# An antibody Fv against a Bacteroidota response regulator

The starting design was an antibody Fv with its heavy and light chains set against a response regulator from Bacteroidota. The target sequence may represent just one domain of that protein.

Target: MQKHILIIDDNKDLLTMLTAMLKTRGYQVSVSETAEAILDRVKEVKPDLIMMDMLLSGADGRDVCRLIKGDEAIAAIPLLMLSAYPQAVDDCLAAGADGFVEKPFDMKVLLSKLSSLHG

Starting design: VH: EVKLLESGGGLVKPGGSLKLSCTASGITVSNFLMSWVRQIPEKRLEWVASIKADGSTSYPDSVAGRFTISRDNVRNILYLQMSSLRSEDTALYYCARGRTLYYWGQGTLVTVSS VL: DIVMTQAAFSNPVTLGTSASISCRSTKSHLNEDGILLVYWYLQKPGQSPQLLIYQNSLRLSGVPNRFSSSGSGTDFTLRISRVEAEDVGVYYCAQNNFSPYTFGGGTKLEIK

The two are predicted to dock like this:
């Protein structure tokens, strides 16, 4: 079964790179550059896993994570938080994130973290 | 504030059965991978069961077929049904949230002794 | 199964000096490209384990910067510089990205 990842990050270059790399590894990928109406977007996409940047234009990804985890229709979807601030790992886990990745990241490490969440 | 509270431990004879409960507040157990981890007194920790948010379960060979993890999503309770208990199952049993084991309860003691 | 191995005791340390706690894993024969994600837990006397180090790299909130982790592959080290009395307890390494999830036997840190 092909796993579907939704990536939420306002960095267009990062989205392009991640999409290309994940597709070569057999993932289906959808992207969002913003958190606007993100709960509806998640319900529309129905991903197997969410990758979300902690710092989004106009939103705190930790707050978005809490909203996702509070919505019965989508709360069960594993969520991996990405951040350039390693000290935020505790706050992200406390917000309900299922995992955390420090930016910049090694692709092999990222792939191991993704495999651990959906497998 | 997240709190996990285990209960249901006690003294049981070999071959017996026991059902442990983990009452959760501050989190919804069905939203996360939840685990039972046991600790043999003054010794190592051993993972014994997980249930994913999608309901799928996993166990190590040491307890497979004897232990069953389950949950009551309405009451927000995680369970561990233990059967065919052996003396080596004597341990303090913790419930924990997530693959990372980020939140732990205080544990409930199971003693298997003749 | 991935076996995580720790010595049961560290050498007793004088307050203010360094301690190192080693953790060694067996190789996984099931995933040659997989990277082992290692976690460190501290169990203080009379308490439940608590997550200390995420994936052998990141300290949790409230964990002083005198705690650091290093290593990769099969050899992992937790280092405590300037050990304080509050650091007493048992330190466990674990991996939980390859089933069955496995813990080291724990290393007890003692103050001389």
């Amino acid at each position: 079964m092909q796993k579907h990842i939704l990536i939420i990050d306002d960095n267009k270059d990062l989205l392009t790179m991640l999409t290309a790399m994940l597709k070569t590894r057999g993932y289906q990928v959808s992207v969002s550059e913003t958190a606007e109406a993100i709960l509806d977007r998640v319900k529309e996409v129905k991903p197997d896993l969410i990758m979300m940047d902690m710092l989004l234009s106009g939103a705190d990804g930790r707050d978005v994570c809490r909203l996702i985890k509070g919505d019965e229709a989508i709360a069960a979807i594993p969520l991996l938080m990405l951040s350039a601030y390693p000290q935020a790992v505790d706050d992200c886990l406390a917000a309900g994130a299922d995992g955390f990745v420090e930016k910049p990241f090694d692709m092999k490490v990222l792939l191991s973290k993704l495999s651990s969440l959906h497998g | 504030e997240v709190k996990l509270l285990e209960s249901g431990g006690g003294l049981v004879k070999p071959g017996g059965s026991l059902k442990l409960s983990c009452t959760a507040s501050g989190i919804t157990v069905s939203n996360f991978l939840m685990s039972w981890v046991r600790q043999i007194p003054e010794k190592r920790l051993e993972w014994v069961a997980s249930i994913k948010a999608d309901g799928s379960t996993s166990y190590p060979d040491s307890v497979a077929g004897r232990f069953t993890i389950s949950r009551d999503n309405v009451r927000n309770i995680l369970y561990l049904q233990m059967s065919s208990l052996r003396s080596e199952d004597t341990a303090l049993y913790y419930c924990a949230r997530g693959r990372t084991l980020y939140y732990w309860g205080q544990g409930t003691l199971v003693t298997v002794s003749s | 199964d991935i076996v995580m191995t720790q010595a049961a005791f560290s050498n007793p340390v004088t307050l203010g000096t360094s301690a190192s706690i080693s953790c060694r894993s067996t190789k996984s024969h099931l995933n040659e490209d997989g990277i082992l994600l290692v976690y460190w837990y501290l169990q203080k006397p009379g308490q439940s384990p608590q997550l200390l180090i995420y994936q052998n790299s990141l300290r949790l909130s409230g964990v002083p910067n005198r705690f650091s982790s290093s290593g990769s592959g099969t050899d992992f080290t937790l280092r405590i510089s300037r050990v304080e009395a509050e650091d007493v307890g048992v330190y466990y390494c674990a991996q939980n990205n390859f089933s069955p999830y496995t813990f080291g036997g724990g290393t007890k840190l003692e103050i001389k």

Residues are numbered sequentially along each chain, not by an antibody numbering scheme. Every structure and effect on binding described here is a computed estimate, and none was measured.

The chains met around the target helix bearing Asp90, Leu93 and Ala94. Heavy Tyr102 lay against these residues, while heavy Arg97 hydrogen-bonded to the Leu93 backbone. Light Tyr54 and Leu58 covered target Val89 and Phe100, and light Ser61 hydrogen-bonded to Asp90.

On one flank, heavy CDR1 and CDR2 reached target Lys69, Ala75, Ala76 and Gly96. On the other, light CDR1 rested on the helix running through Lys108 to Lys113. Each mutant was made from, and compared with, the best design up to that point, called the working design.

## Light CDR2 and heavy CDR3

Light Arg59Lys altered a CDR2 residue that only grazed target Val89. The modelled interaction got stronger, and the mutant became the working design. Lysine kept the positive charge and was just as peripheral. Heavy Phe32 picked up a contact with target Lys69 elsewhere, but nothing at the mutated position explained the gain.

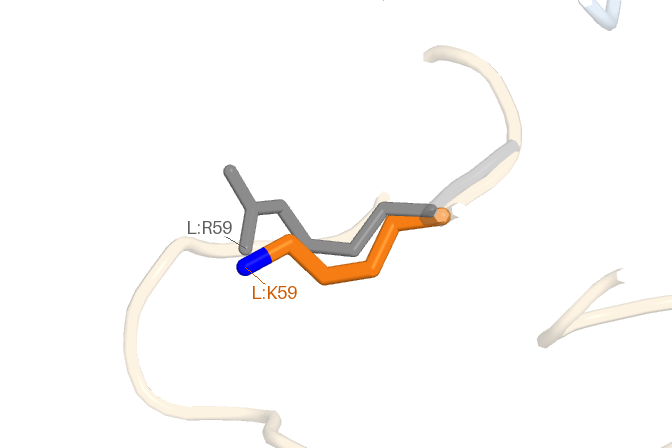
Light Arg59Lys, with the old side chain gray and the new one orange; target residues are blue in the close-ups, though none is near enough to appear here. The close-ups each come from a single predicted structure, whose polar contacts are dashed; the text goes by what most predictions agree on, which may be fewer bonds.

In CDR3, heavy Arg97Gln replaced the side chain that hydrogen-bonded to the backbone of target Leu93. This was predicted to be damaging, so arginine stayed. Glutamine made no steady contact with the target, and a new salt bridge between light Asp33 and target Arg25 did not compensate. Although glutamine can donate hydrogen bonds, it was probably too short to reach the same backbone.

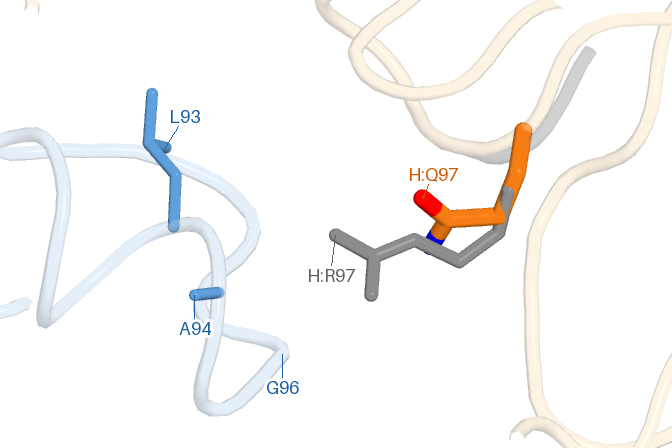
Heavy Arg97Gln, shown with target Leu93, Ala94 and Gly96.

## The CDR1 loops

Light Ile35 nestled against target Lys108 and Val109, with its backbone hydrogen-bonded to Ser112. With Ile35Phe, the modelled interaction got weaker, and the mutation was dropped. Phenylalanine preserved the backbone bond and the Val109 contact but lost Lys108. A broad, flat ring may have fitted this helix surface less well than a branched aliphatic group.

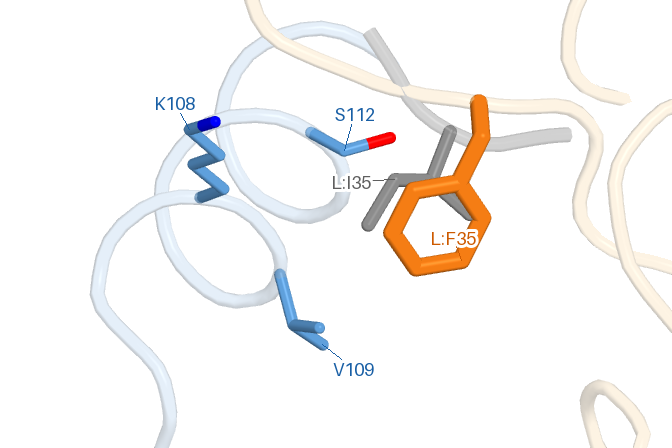
Light Ile35Phe beside target Lys108, Val109 and Ser112.

Next door, light Gly34Glu put an acidic side chain on a residue that barely brushed target Ser112. The mutation was predicted to be advantageous and joined Lys59 in the working design. Glutamate also only brushed Ser112, so direct contacts did not account for the result. A negative charge may have suited the neighborhood of target Lys108 and Lys113, although no salt bridge formed.

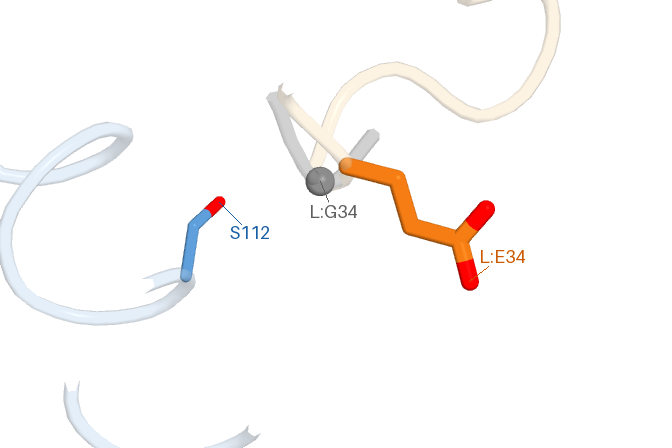
Light Gly34Glu next to target Ser112.

Heavy Phe32His exchanged the ring that lay against target Lys69 and Gly96 for a smaller, more polar one. It was predicted to be tolerated, with no clear gain, and phenylalanine was retained. Histidine held on to Lys69 but not Gly96, while heavy Asn31 gained packing on Lys69 and light Asp33 on target Leu111. Either ring seemed able to fill this spot.

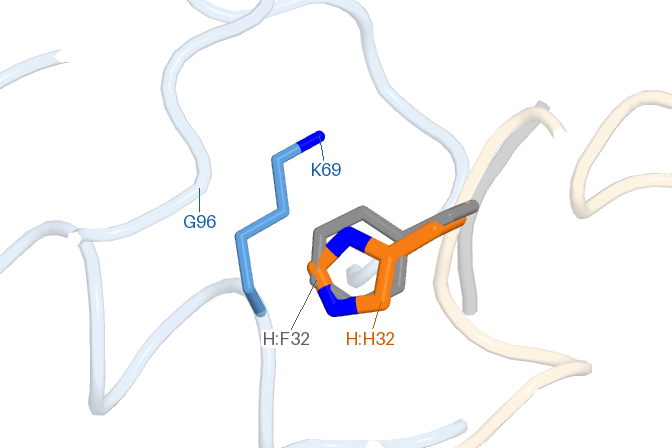
Heavy Phe32His with target Lys69 and Gly96.

Light Ile35Tyr placed a hydroxyl-bearing ring where isoleucine touched target Lys108 and Val109. The modelled interaction weakened, leaving the working design unchanged. Tyrosine both packed against and hydrogen-bonded to Lys108, and the backbone bond to Ser112 survived, but Val109 was lost. As with phenylalanine, the ring covered only part of the original patch, and an added hydrogen bond apparently could not make up for that.

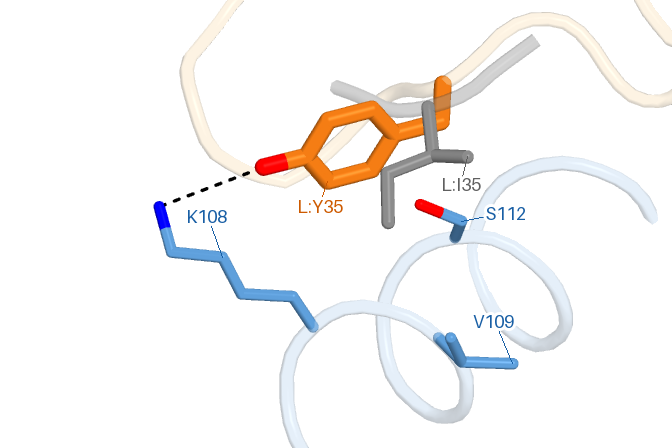
Light Ile35Tyr alongside target Lys108, Val109 and Ser112.

## Heavy CDR3 and the central helix

Heavy Tyr102Ser removed a ring that spanned target Asp90, Leu93 and Ala94 and hydrogen-bonded to Asp90. The modelled interaction got much weaker, and tyrosine was kept. Serine had no lasting contact with the target, and light Leu58 also came away from Val89. Both residues carry a hydroxyl, but the ring presumably supplied the reach and the nonpolar surface needed to engage this helix.

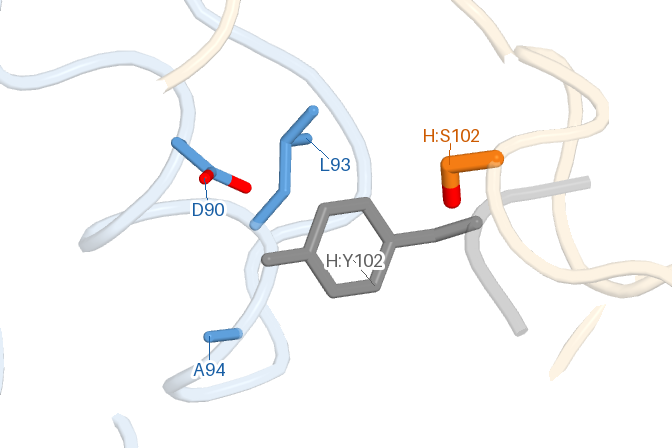
Heavy Tyr102Ser with target Asp90, Leu93 and Ala94.

Heavy Arg97Thr put a short, branched residue in place of the arginine bonded to the target Leu93 backbone. This was predicted to be severely damaging and was not adopted. Threonine did not engage the target, and heavy Arg99 traded its hydrogen bond to the Ser116 backbone for a salt bridge with target Asp98. Together with the glutamine result, this suggested that position 97 needed arginine's length, and perhaps its charge, near the end of the helix.

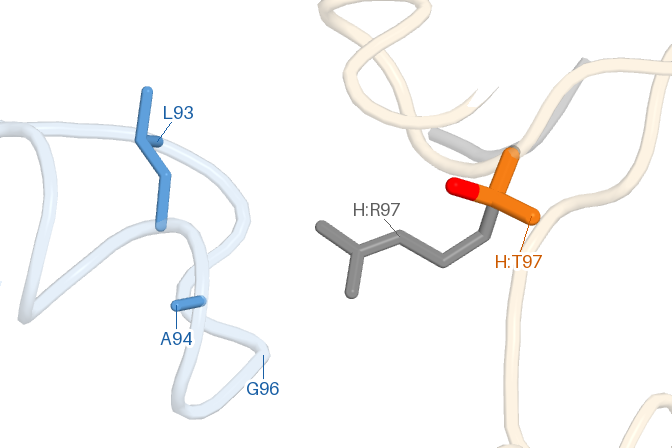
Heavy Arg97Thr near target Leu93, Ala94 and Gly96.

## The CDR1 loops on either flank

Light Ile35Glu brought a negative charge to the position that rested on target Lys108 and Val109. The modelled interaction got weaker, so the mutant was set aside. Only the backbone bond to Ser112 remained, and glutamate formed no salt bridge with Lys108. The useful surface here was probably nonpolar, made of valine and the hydrocarbon stem of lysine. An acid that helped one residue earlier in the loop did not suit it.

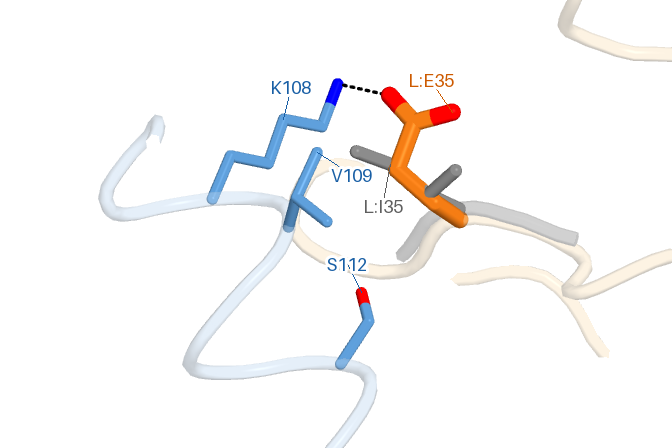
Light Ile35Glu with target Lys108, Val109 and Ser112.

Light Ile35Val trimmed one carbon from the side chain touching those same target residues, Lys108 and Val109. This strengthened the modelled interaction, and Val35 was carried forward with Glu34 and Lys59. Valine preserved the packing on both residues and the backbone bond to Ser112. Across the interface, heavy Arg97 gained a hydrogen bond to the target Ala97 backbone, and heavy Arg99 gained one to the Ser116 side chain. A compact, branched hydrophobe may have let the Fv settle more closely while keeping the packing that the rings and glutamate had disrupted.

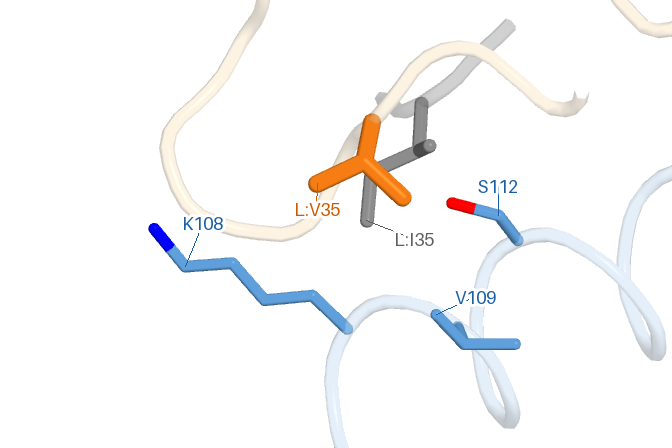
Light Ile35Val against target Lys108, Val109 and Ser112.

Heavy Phe32Ala cut back to a methyl group the ring that, in this working design, lay on target Gly96. The mutation was predicted to be highly damaging and was discarded. Alanine made no steady target contact. Heavy Asn31 also lost its packing on Ala75, and heavy Arg97 lost its bonds to the Leu93 and Ala97 backbones. Since histidine had been tolerated, a ring's bulk probably mattered here, partly as support for neighboring side chains.

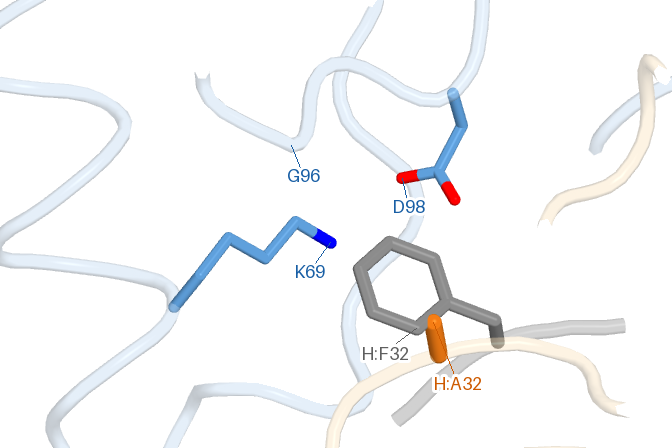
Heavy Phe32Ala with target Lys69, Gly96 and Asp98.

## The rim of the interface

Light Lys59Met removed the charge from the CDR2 residue that skimmed target Val89. The modelled interaction was essentially unchanged, and lysine stayed. Methionine barely reached Val89 either. The earlier advantage of lysine over arginine therefore seemed not to depend on a positive charge, and the contacts still offered no explanation for it.

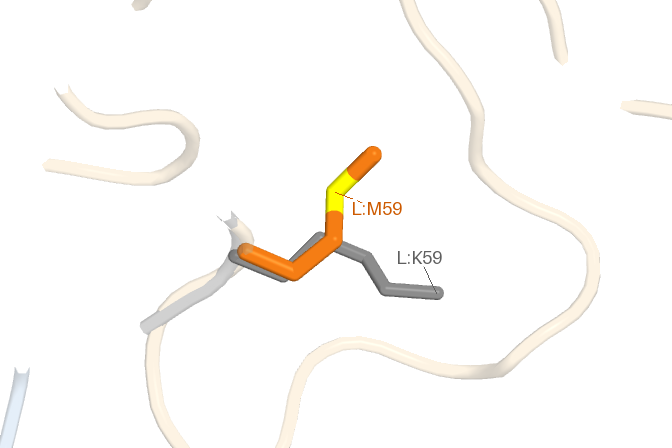
Light Lys59Met, with no target residue close enough to be drawn.

Light Asp33His replaced a CDR1 aspartate that by now formed a salt bridge with target Arg25 in the working design. The modelled interaction became far weaker, so aspartate remained. Histidine lost the bridge and only grazed Lys108 and Ser112. Heavy Arg99 shifted from target Ser116 to Leu117, and heavy Arg97 released the Ala97 backbone, though heavy Phe32 gained Lys69. The charge pair had probably anchored this edge and helped position the whole Fv.

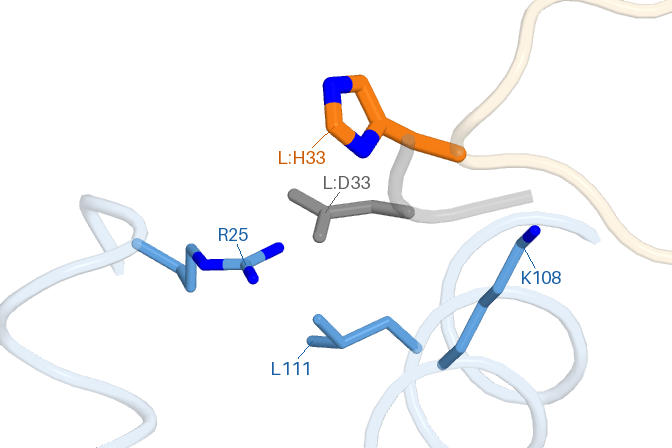
Light Asp33His with target Arg25, Lys108 and Leu111.

Heavy Asn31Met changed a CDR1 residue that hydrogen-bonded to the target Lys69 backbone and touched Ala75. It was predicted to be damaging and was left out. Methionine packed on Glu72 and Ala75, and heavy Phe32 gained Lys69, but the backbone bond disappeared. So did the bonds from heavy Arg97 to Ala97 and from heavy Arg99 to the Ser116 side chain. Extra nonpolar contact was apparently a poor substitute for a well-placed amide.

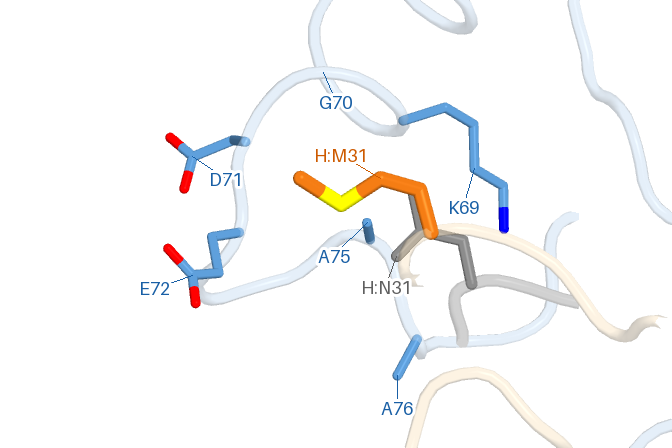
Heavy Asn31Met with target Lys69, Gly70, Asp71, Glu72, Ala75 and Ala76.

## The light-chain framework

Light Tyr54Leu altered a framework residue that covered target Val89, Leu93 and Phe100 and hydrogen-bonded to Lys113 and the Phe100 backbone. The modelled interaction got much weaker, and tyrosine was retained. Leucine touched only Val89. The heavy chain gained some packing on Lys69 and Leu117 but lost hydrogen bonds to Gly119, Ala97 and the Ser116 side chain. Hydrophobicity alone seemed insufficient where tyrosine had offered both a broad ring and a hydroxyl.

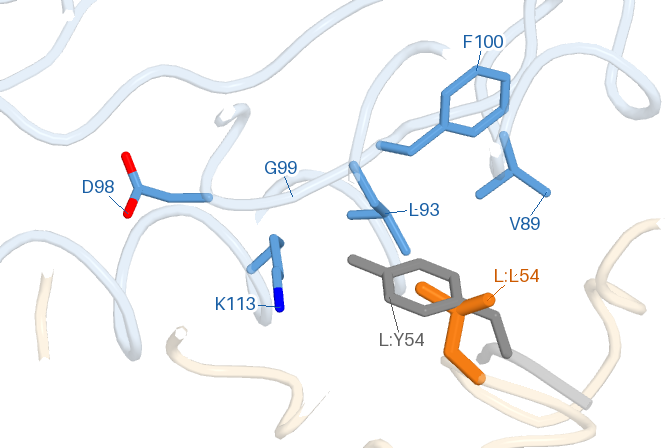
Light Tyr54Leu with target Val89, Leu93, Asp98, Gly99, Phe100 and Lys113.

## The assembled interface

The best design overall carried light Gly34Glu + Ile35Val + Arg59Lys, with the heavy chain unchanged. Its modelled interaction was much stronger than that of the starting design, and its interface was predicted with confidence.

Final design: VH: EVKLLESGGGLVKPGGSLKLSCTASGITVSNFLMSWVRQIPEKRLEWVASIKADGSTSYPDSVAGRFTISRDNVRNILYLQMSSLRSEDTALYYCARGRTLYYWGQGTLVTVSS VL: DIVMTQAAFSNPVTLGTSASISCRSTKSHLNEDEVLLVYWYLQKPGQSPQLLIYQNSLKLSGVPNRFSSSGSGTDFTLRISRVEAEDVGVYYCAQNNFSPYTFGGGTKLEIK

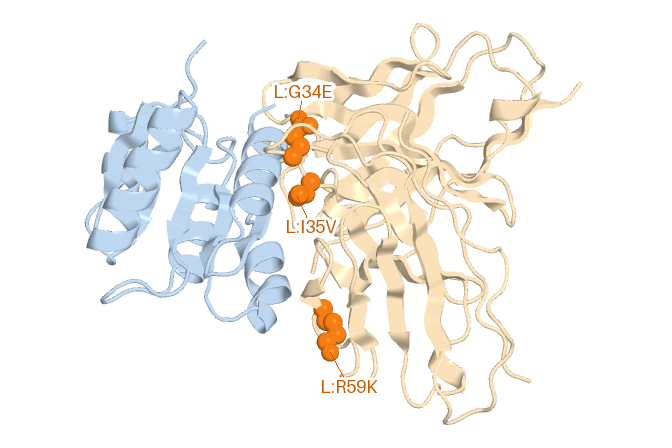
The whole final complex, with the target pale blue, the binder pale orange and the side chains that differ from the start as orange spheres.

## What this target wants from a binder

At the center, the predictions favored tyrosines at heavy 102 and light 54, combining packing and hydrogen bonds across target Val89, Asp90, Leu93, Ala94 and Phe100. They also favored arginine at heavy 97 to reach the target backbone, supported by a ring at heavy 32. On the flanks, they preferred asparagine at heavy 31, aspartate at light 33 opposite target Arg25, and a compact hydrophobe, valine best, at light 35. Glutamate at light 34 and lysine or methionine at light 59 were favored for less clear reasons.

The changes to avoid, by the same predictions, were shrinking the central side chains, removing the ring at heavy 32, giving up the polar anchors at heavy 31 and light 33, and putting a ring or an acid at light 35.